Client: The target is a bacterial HigB family toxin from a type II toxin-antitoxin system: MRRIITRKRLREYAENHPRAKASLLHWEKTTLAASWRTPADLKQSFNDVDAVEVASGHTIYVFNIERNAHRLIAAIHFNMGMVFVLRILTHREYDQGNWKENL

My starting minibinder is: MNESEVLEFLEEAAEAFKEELKAGYSKEKIRKLFFKIVERIFVPKEFLAKYEEKLFKEFAKFVEKVLKQ

Predicted structure:
Amino acid sequence: MRRIITRKRLREYAENHPRAKASLLHWEKTTLAASWRTPADLKQSFNDVDAVEVASGHTIYVFNIERNAHRLIAAIHFNMGMVFVLRILTHREYDQGNWKENL
Amino acid sequence: MNESEVLEFLEEAAEAFKEELKAGYSKEKIRKLFFKIVERIFVPKEFLAKYEEKLFKEFAKFVEKVLKQ
Repeated sequence: MRRIITRKRLREYAENHPRAKASLLHWEKTTLAASWRTPADLKQSFNDVDAVEVASGHTIYVFNIERNAHRLIAAIHFNMGMVFVLRILTHREYDQGNWKENL
Repeated sequence: MNESEVLEFLEEAAEAFKEELKAGYSKEKIRKLFFKIVERIFVPKEFLAKYEEKLFKEFAKFVEKVLKQ
């Protein structure tokens, strides 16, 4: 992918959650090396990625970080090669469902 | 999501679209790009209704900064 927006969020989350750092670095490296044109390409890079359709009609993508301990929630603009890191949550925060309230 | 977070997304987006912006620059094109980003990062509609012009002015500044690099 051409760019991850924002990589600062990845670094800040890793600083606050040191056990997730290696998994976040792997996610970042894999994403930047990938050329995803469709959701099917996404599954080839991350076979457990979850596609969630939200109230706006957009699809967002949920990645597992450090096995199931964290969730990275992203919007992906396939044509422009842009990945927007919307949220990084603990599994507990994700299961509460509050992250959907504005989507 | 607060104003600071939205501005961080907008700043990095201006850097990401540098080549497209350099290829063709108009106020209308920049405003279209602004709304595309705001939609894709799910800025709440009520927040956008209050702060749209402020956020757009800041985005325009980020774009100008990028174009001078």

Consultant: Every structure and binding effect here comes from computational prediction rather than measurement.

Client: Does Phe9Tyr with Arg40Glu help or hurt?

Consultant: The pair is predicted to help, and becomes the current lead. In the binder's first helix, Tyr9 keeps phenylalanine's packing against target Arg9 and Phe84, giving up Ile5 and Thr6 but hydrogen-bonding to that arginine. In the second helix, Glu40 trades arginine's broader contacts for a hydrogen bond to target His77. The binder also shifts and its Glu5 and Glu8 form new salt bridges, so neither substitution can take sole credit.

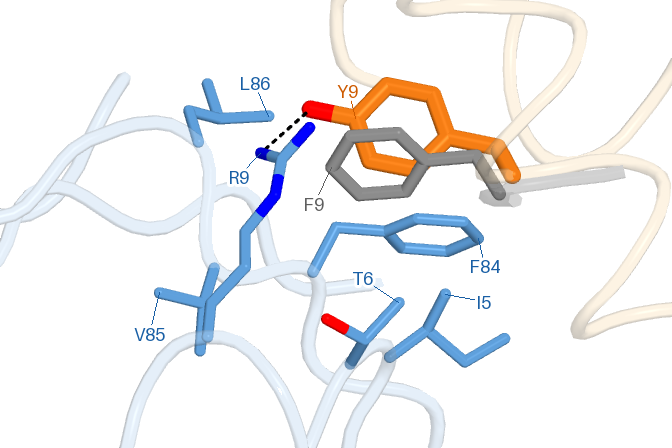
Phe9Tyr near target Arg9 and Phe84, with the old side chain gray, the new one orange and target residues blue. Here and below, any dashes link polar atoms that lie close in one sampled model; the discussion ignores those that don't recur across predictions.

Client: I'm thinking about Ala16Ser and Phe42Gly. Worth it?

Consultant: Probably not; binding is predicted to fall. Ser16, in the first helix, adds a hydrogen bond to target Arg3. But glycine removes the loop's aromatic ring, which rested on target Ala75, Phe84, Leu86 and Leu103. The binder shifts and loses second-helix packing too, which may outweigh the new bond.

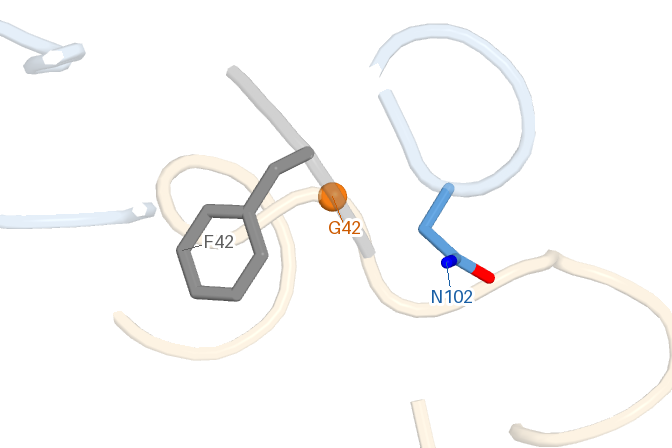
Phe42Gly, with target Asn102.

Client: Do Tyr9Lys, Leu33Gln, Glu40Ile and Ile41Val improve binding?

Consultant: No, predicted binding is much worse, with no reliable bound structure. Binder Tyr9 and Ile41 both lay against target Phe84, so losing the ring and shortening the isoleucine may weaken that hydrophobic contact, though four simultaneous changes obscure the cause.

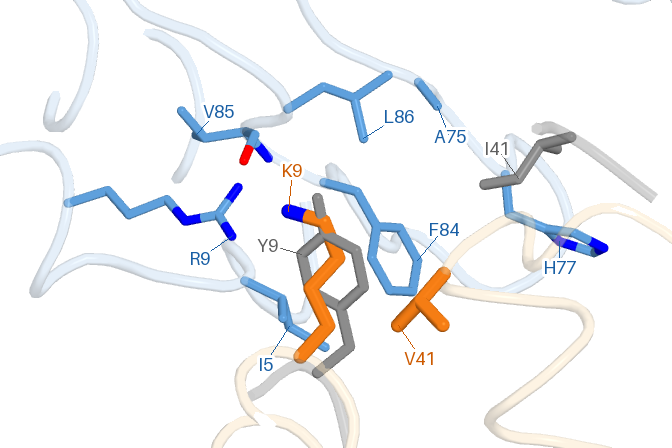
Ile41Val and Tyr9Lys near target Arg9, His77 and Phe84.

Client: Could Glu15Thr, Phe17Asp, Glu40Tyr and Phe42Gly give a tighter hold?

Consultant: No, a far looser hold is predicted, and the binder finds no dependable placement. Its Glu15 and Phe17 only grazed the target. Replacing Glu40, which bonded to target His77, while removing Phe42's packing may matter more.

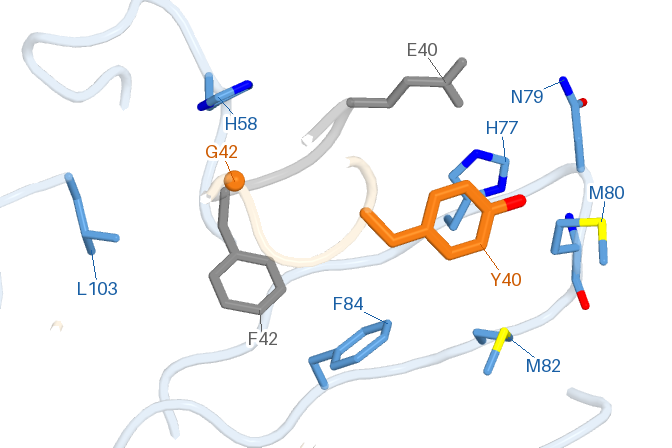
Glu40Tyr and Phe42Gly near target His58, His77 and Phe84.

Client: Say whether Glu15Gln, Phe34Lys, Ile37Leu and Glu39Asp hurt or help.

Consultant: They hurt badly in the prediction, leaving no credible complex. In the second helix, Phe34 touched target Phe84, while Ile37 covered His77, Met80, Met82 and Phe84. Adding a charge and reshaping a side chain on this largely hydrophobic face could spoil the fit.

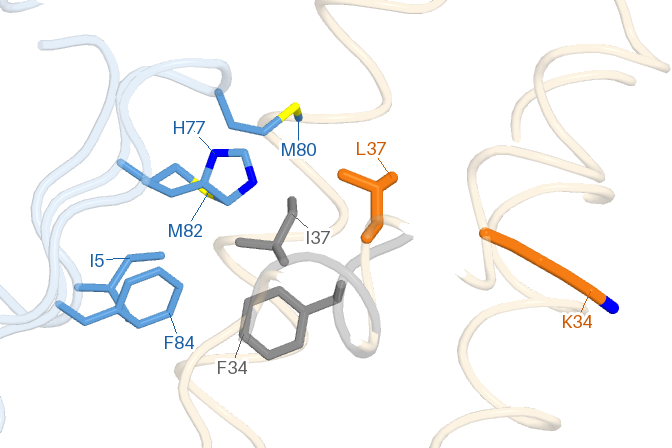
Ile37Leu and Phe34Lys near target Met80, Met82 and Phe84.

Client: Do Tyr9Gln, Glu12Tyr, Phe17Gln and Glu39Thr help or hurt?

Consultant: They are predicted to hurt, and the binder docks differently. Tyr12 leaves the glutamate's place by target Ile5 and Thr6 to bond with His58 and lie against Ile60, Ala75, Phe84 and Leu86. Gln9 lacks tyrosine's bond to target Arg9. The new contacts apparently fail to replace the old arrangement.

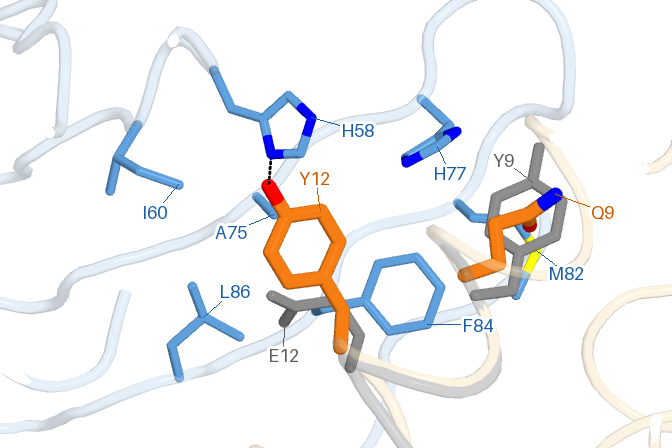
Glu12Tyr and Tyr9Gln near target His58, Phe84 and Leu86.

Client: Are Met1Tyr and Glu12Leu worth making?

Consultant: Probably not; expected binding drops sharply, and no trustworthy placement emerges. The binder's terminal Met1 only brushed the target, while Glu12 lay against target Ile5 and Thr6. Leucine may suit this arginine-rich neighborhood less than an acid does, but the trial cannot separate the two changes.

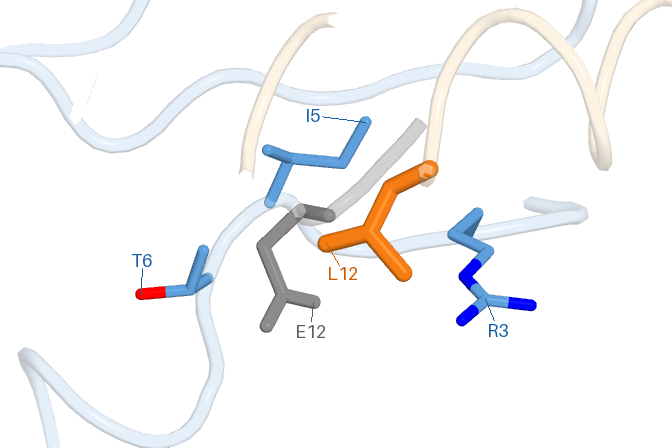
Glu12Leu near target Arg3, Ile5 and Thr6.

Client: Do Ala13Val, Ala16Ser, Glu40Thr and Phe42Gly improve binding?

Consultant: Yes, by a large predicted margin, making this the current lead. Val13 reaches target Ile5 and Phe84, where alanine made no lasting contact. Thr40 exchanges glutamate's hydrogen bond for packing against target Ala75, Ile76, His77 and Phe84. Ser16 bonds to target Arg3, and as the binder shifts, its Tyr9 bonds to the backbone of target Val85.

Ala16Ser and Phe42Gly lowered predicted binding in the second trial, so the difference lies with Val13, Thr40 or both. Their compact, branched side chains plausibly fit well against the target's strands.

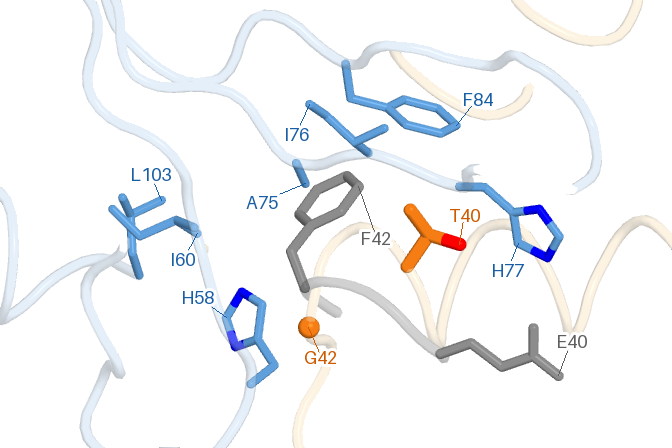
Glu40Thr and Phe42Gly near target Ala75, Ile76, His77 and Phe84.

Client: Could Tyr9Ile and Glu20Thr tighten the hold?

Consultant: No, the modelled hold is looser. Ile9 still touches target Phe84, but its side chain cannot reproduce tyrosine's hydrogen bonds to Arg9 and Val85. Uncharged Thr20, farther along the first helix, loses the salt bridges to target Arg2 and Arg3. Either loss could be responsible.

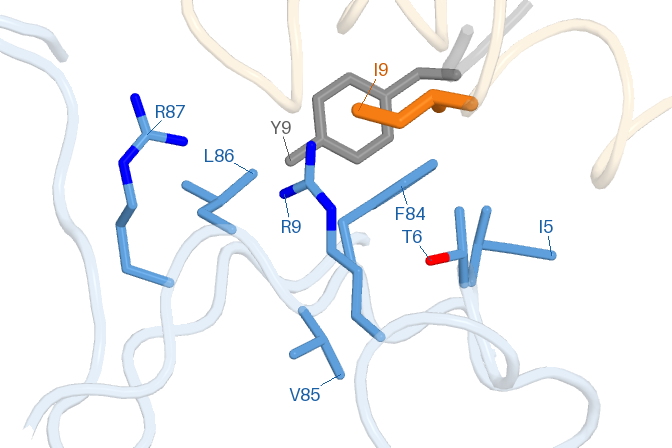
Tyr9Ile near target Arg9, Phe84 and Val85.

Client: Tell me whether Val13Met and Phe17Ser hurt or help.

Consultant: They hurt, according to the prediction. Met13 keeps target Ile5 but exchanges Phe84 for Met82. Little Ser17 hardly reaches the surface that phenylalanine covered at target Arg3, Met80 and Met82, which probably costs hydrophobic packing. Binder Glu5 and Glu8 also lose their original arginine partners.

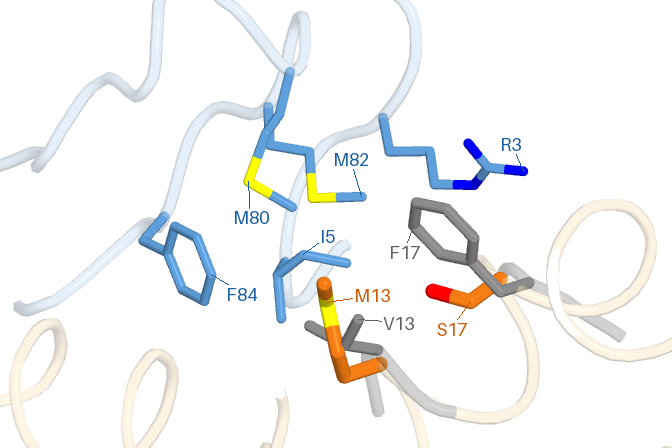
Val13Met and Phe17Ser near target Ile5, Met80, Met82 and Phe84.

Client: Do Met1Gln, Val13Tyr, Thr40Asn and Gly42Asn help or hurt?

Consultant: They are predicted to hurt greatly, with no convincing complex. Binder Val13 and Thr40 both packed against target Phe84. Tyrosine may be too bulky for the first site, and asparagine lacks threonine's methyl group at the second.

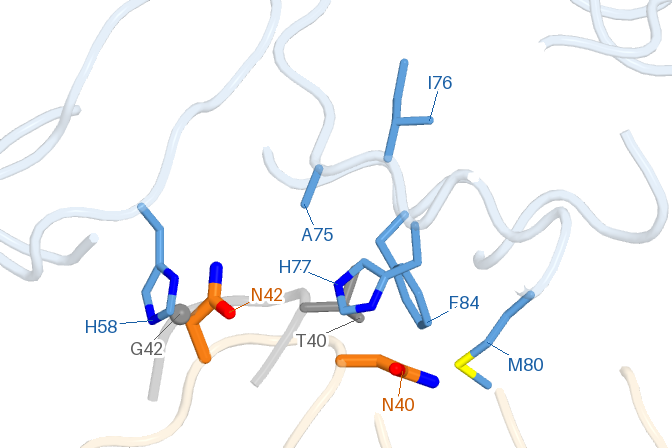
Thr40Asn and Gly42Asn near target His58, His77 and Phe84.

Client: I'm considering Glu5Ile, Tyr9Phe, Glu12His and Leu33Ala. Worth it?

Consultant: Probably not; a steep fall in binding is predicted. Ile5 loses the binder's salt bridges to target Arg9 and Arg87, and Phe9 still packs but has no hydroxyl for hydrogen bonding. His12 and Ala33 keep their contacts with target Thr6 and Met80, respectively, so the lost polar interactions are the likelier cause.

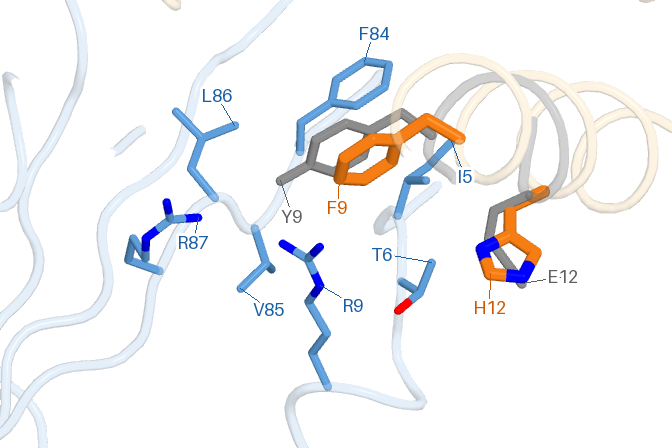
Tyr9Phe and Glu12His near target Thr6, Arg9 and Val85.

Client: Do Tyr9Arg, Leu21Phe, Ile37Val and Lys68Ala improve binding?

Consultant: Yes, binding is predicted to improve, and this becomes the current lead. Binder Arg9 hydrogen-bonds to the backbone of both target Val85 and Leu86, where tyrosine bonded only to Val85's. It sits near target Arg9 and Arg87, but neighboring acids may offset the repulsion: binder Glu12 now pairs with target Arg9, as Glu5 lets go of it. Val37 adds target Met82 to its Phe84 contact. Positions 21 and 68 make no regular target contact, and no single substitution is isolated.

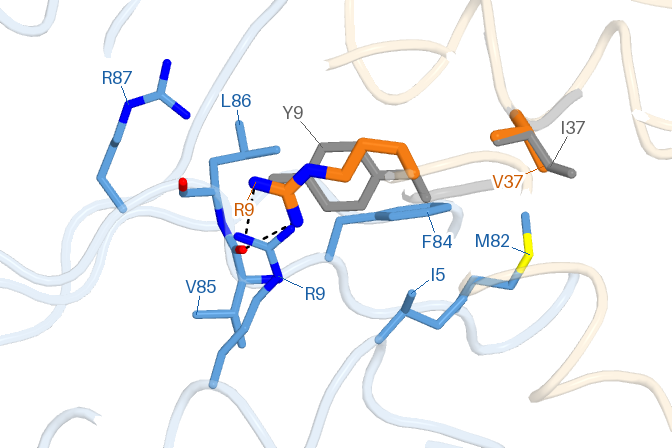
Tyr9Arg and Ile37Val near target Met82, Phe84, Val85 and Leu86.

Client: Could Glu5Val, Glu12Gln, Lys36Met and Thr40Asp give a tighter hold?

Consultant: No, the predicted hold is far looser, with no reliable docking. The first two remove acids that paired with target Arg87 and Arg9. Met36 replaces a lysine lying on target His77 and Met80, and Asp40 brings a charge to threonine's packing site. Several of these could contribute.

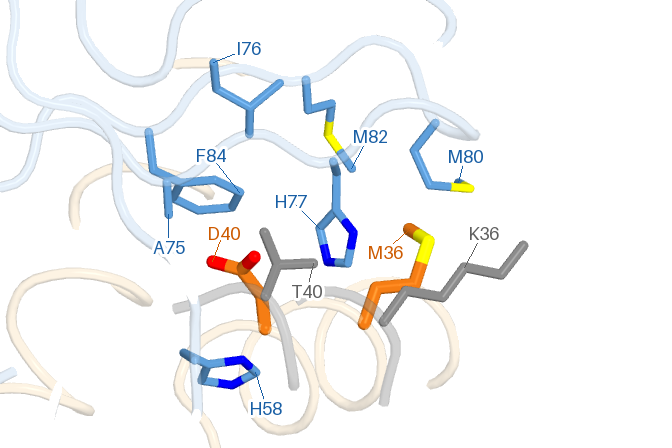
Thr40Asp and Lys36Met near target His77, Met80 and Phe84.

Client: Say whether Asn2Ser, Arg9Leu, Gly24Asn and Val66Ala hurt or help.

Consultant: They hurt predicted binding. Of these binder positions, only 9 contacts the target, making it the main suspect. Leucine merely skims the surface and cannot make arginine's bonds to the backbone of target Val85 and Leu86. Binder Glu12 and Glu20 each lose a salt bridge too.

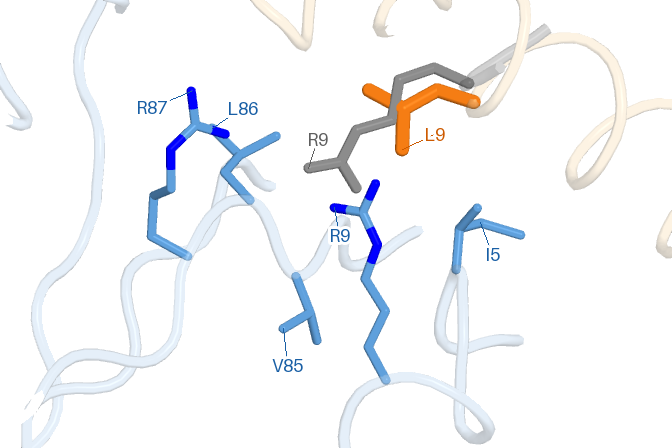
Arg9Leu near target Val85, Leu86 and Arg87.

Client: Do Val13Ile, Ser16Asp, Lys36Arg and Val37Thr help or hurt?

Consultant: The prediction has them hurting severely. Asp16 gains a salt bridge to target Arg3, but Ile13 loses target Phe84, and the more polar Thr37 loses Met82 and scarcely reaches Phe84. The binder shifts, breaking salt bridges at its Glu5 and Glu8. One new charge pair seems poor compensation.

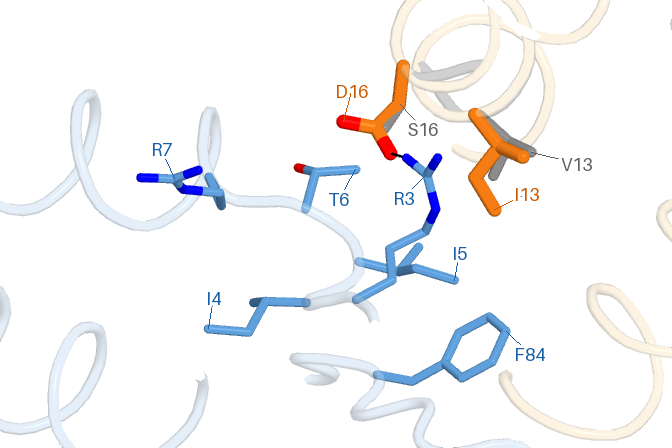
Ser16Asp and Val13Ile near target Arg3, Ile5 and Phe84.

Client: Would Thr40Trp and Gly42Thr be worth it?

Consultant: Probably not; binding is expected to fall a long way. Trp40 keeps most of threonine's contacts, losing target Ala75 but bonding to His77, and Thr42 rests against target His58. Binder Glu8 loses its salt bridge to target Arg9. Crowding is possible, but the contacts do not explain so large a drop.

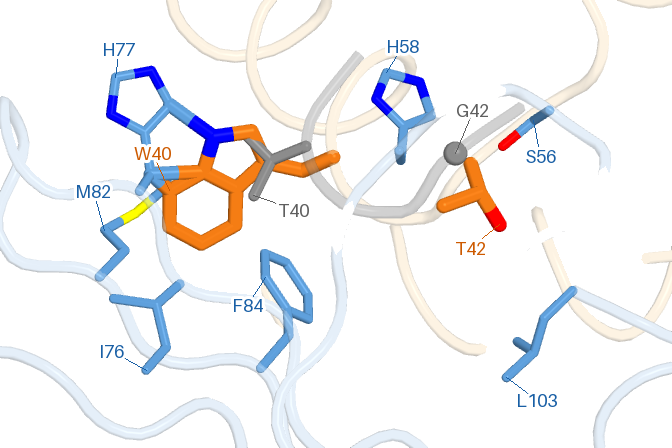
Thr40Trp and Gly42Thr near target His58, His77 and Phe84.

Client: Do Glu12Asp and Glu20Ala improve binding?

Consultant: No, they make predicted binding much worse. Asp12 keeps its charge but is shorter, and no longer pairs with target Arg9. Ala20 cannot form salt bridges with target Arg2 and Arg3. The binder shifts and its Ser16 loses its bonds to target Arg3, suggesting that one or both glutamates help position the first helix.

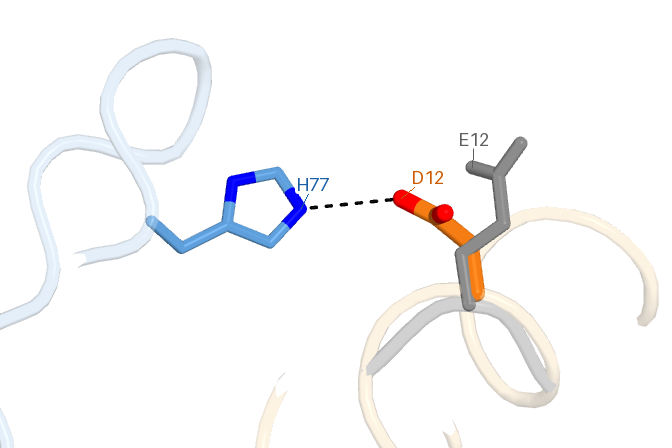
Glu12Asp, with target His77.

Client: Which design comes out best overall?

Consultant: The lead from the thirteenth trial, with a confidently modelled interface and far better predicted binding than the start. It carries Phe9Arg, Ala13Val, Ala16Ser, Leu21Phe, Ile37Val, Arg40Thr, Phe42Gly and Lys68Ala.

Its sequence is: MNESEVLERLEEVAESFKEEFKAGYSKEKIRKLFFKVVETIGVPKEFLAKYEEKLFKEFAKFVEKVLAQ

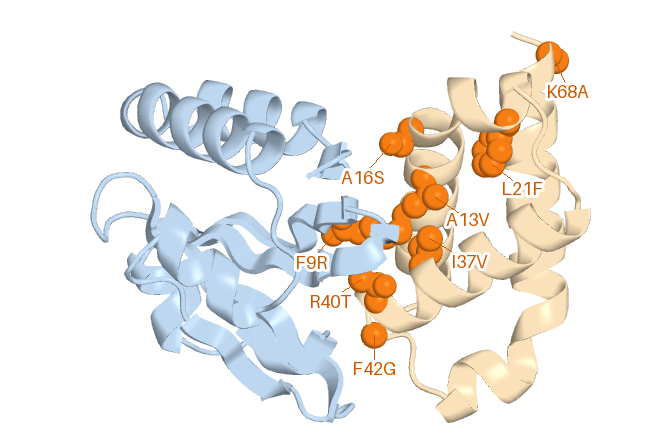
The final complex, with the target pale blue, the binder pale orange and side chains that differ from the start as orange spheres.

Client: What does this target want from a binder?

Consultant: The predictions favor close packing on the target's strands around Phe84, flanked by polar contacts. Compact Val13, Val37 and Thr40, together with Ile41, surround that ring, while binder Phe17, Leu33 and Lys36 cover target Met80.

Along the first helix, they favor glutamates at 5, 8, 12 and 20, facing target Arg87, Arg9, Arg2 and Arg3, with Ser16 also bonding to Arg3. Binder position 9 does best with a long hydrogen-bond donor, arginine or tyrosine, that reaches the target's backbone at Val85.

The predictions argue against removing those acids, putting a purely hydrophobic residue at 9, enlarging 13, placing an aromatic ring at 40, or making 17 or 37 polar. Because every trial combines substitutions, each of these preferences remains an inference.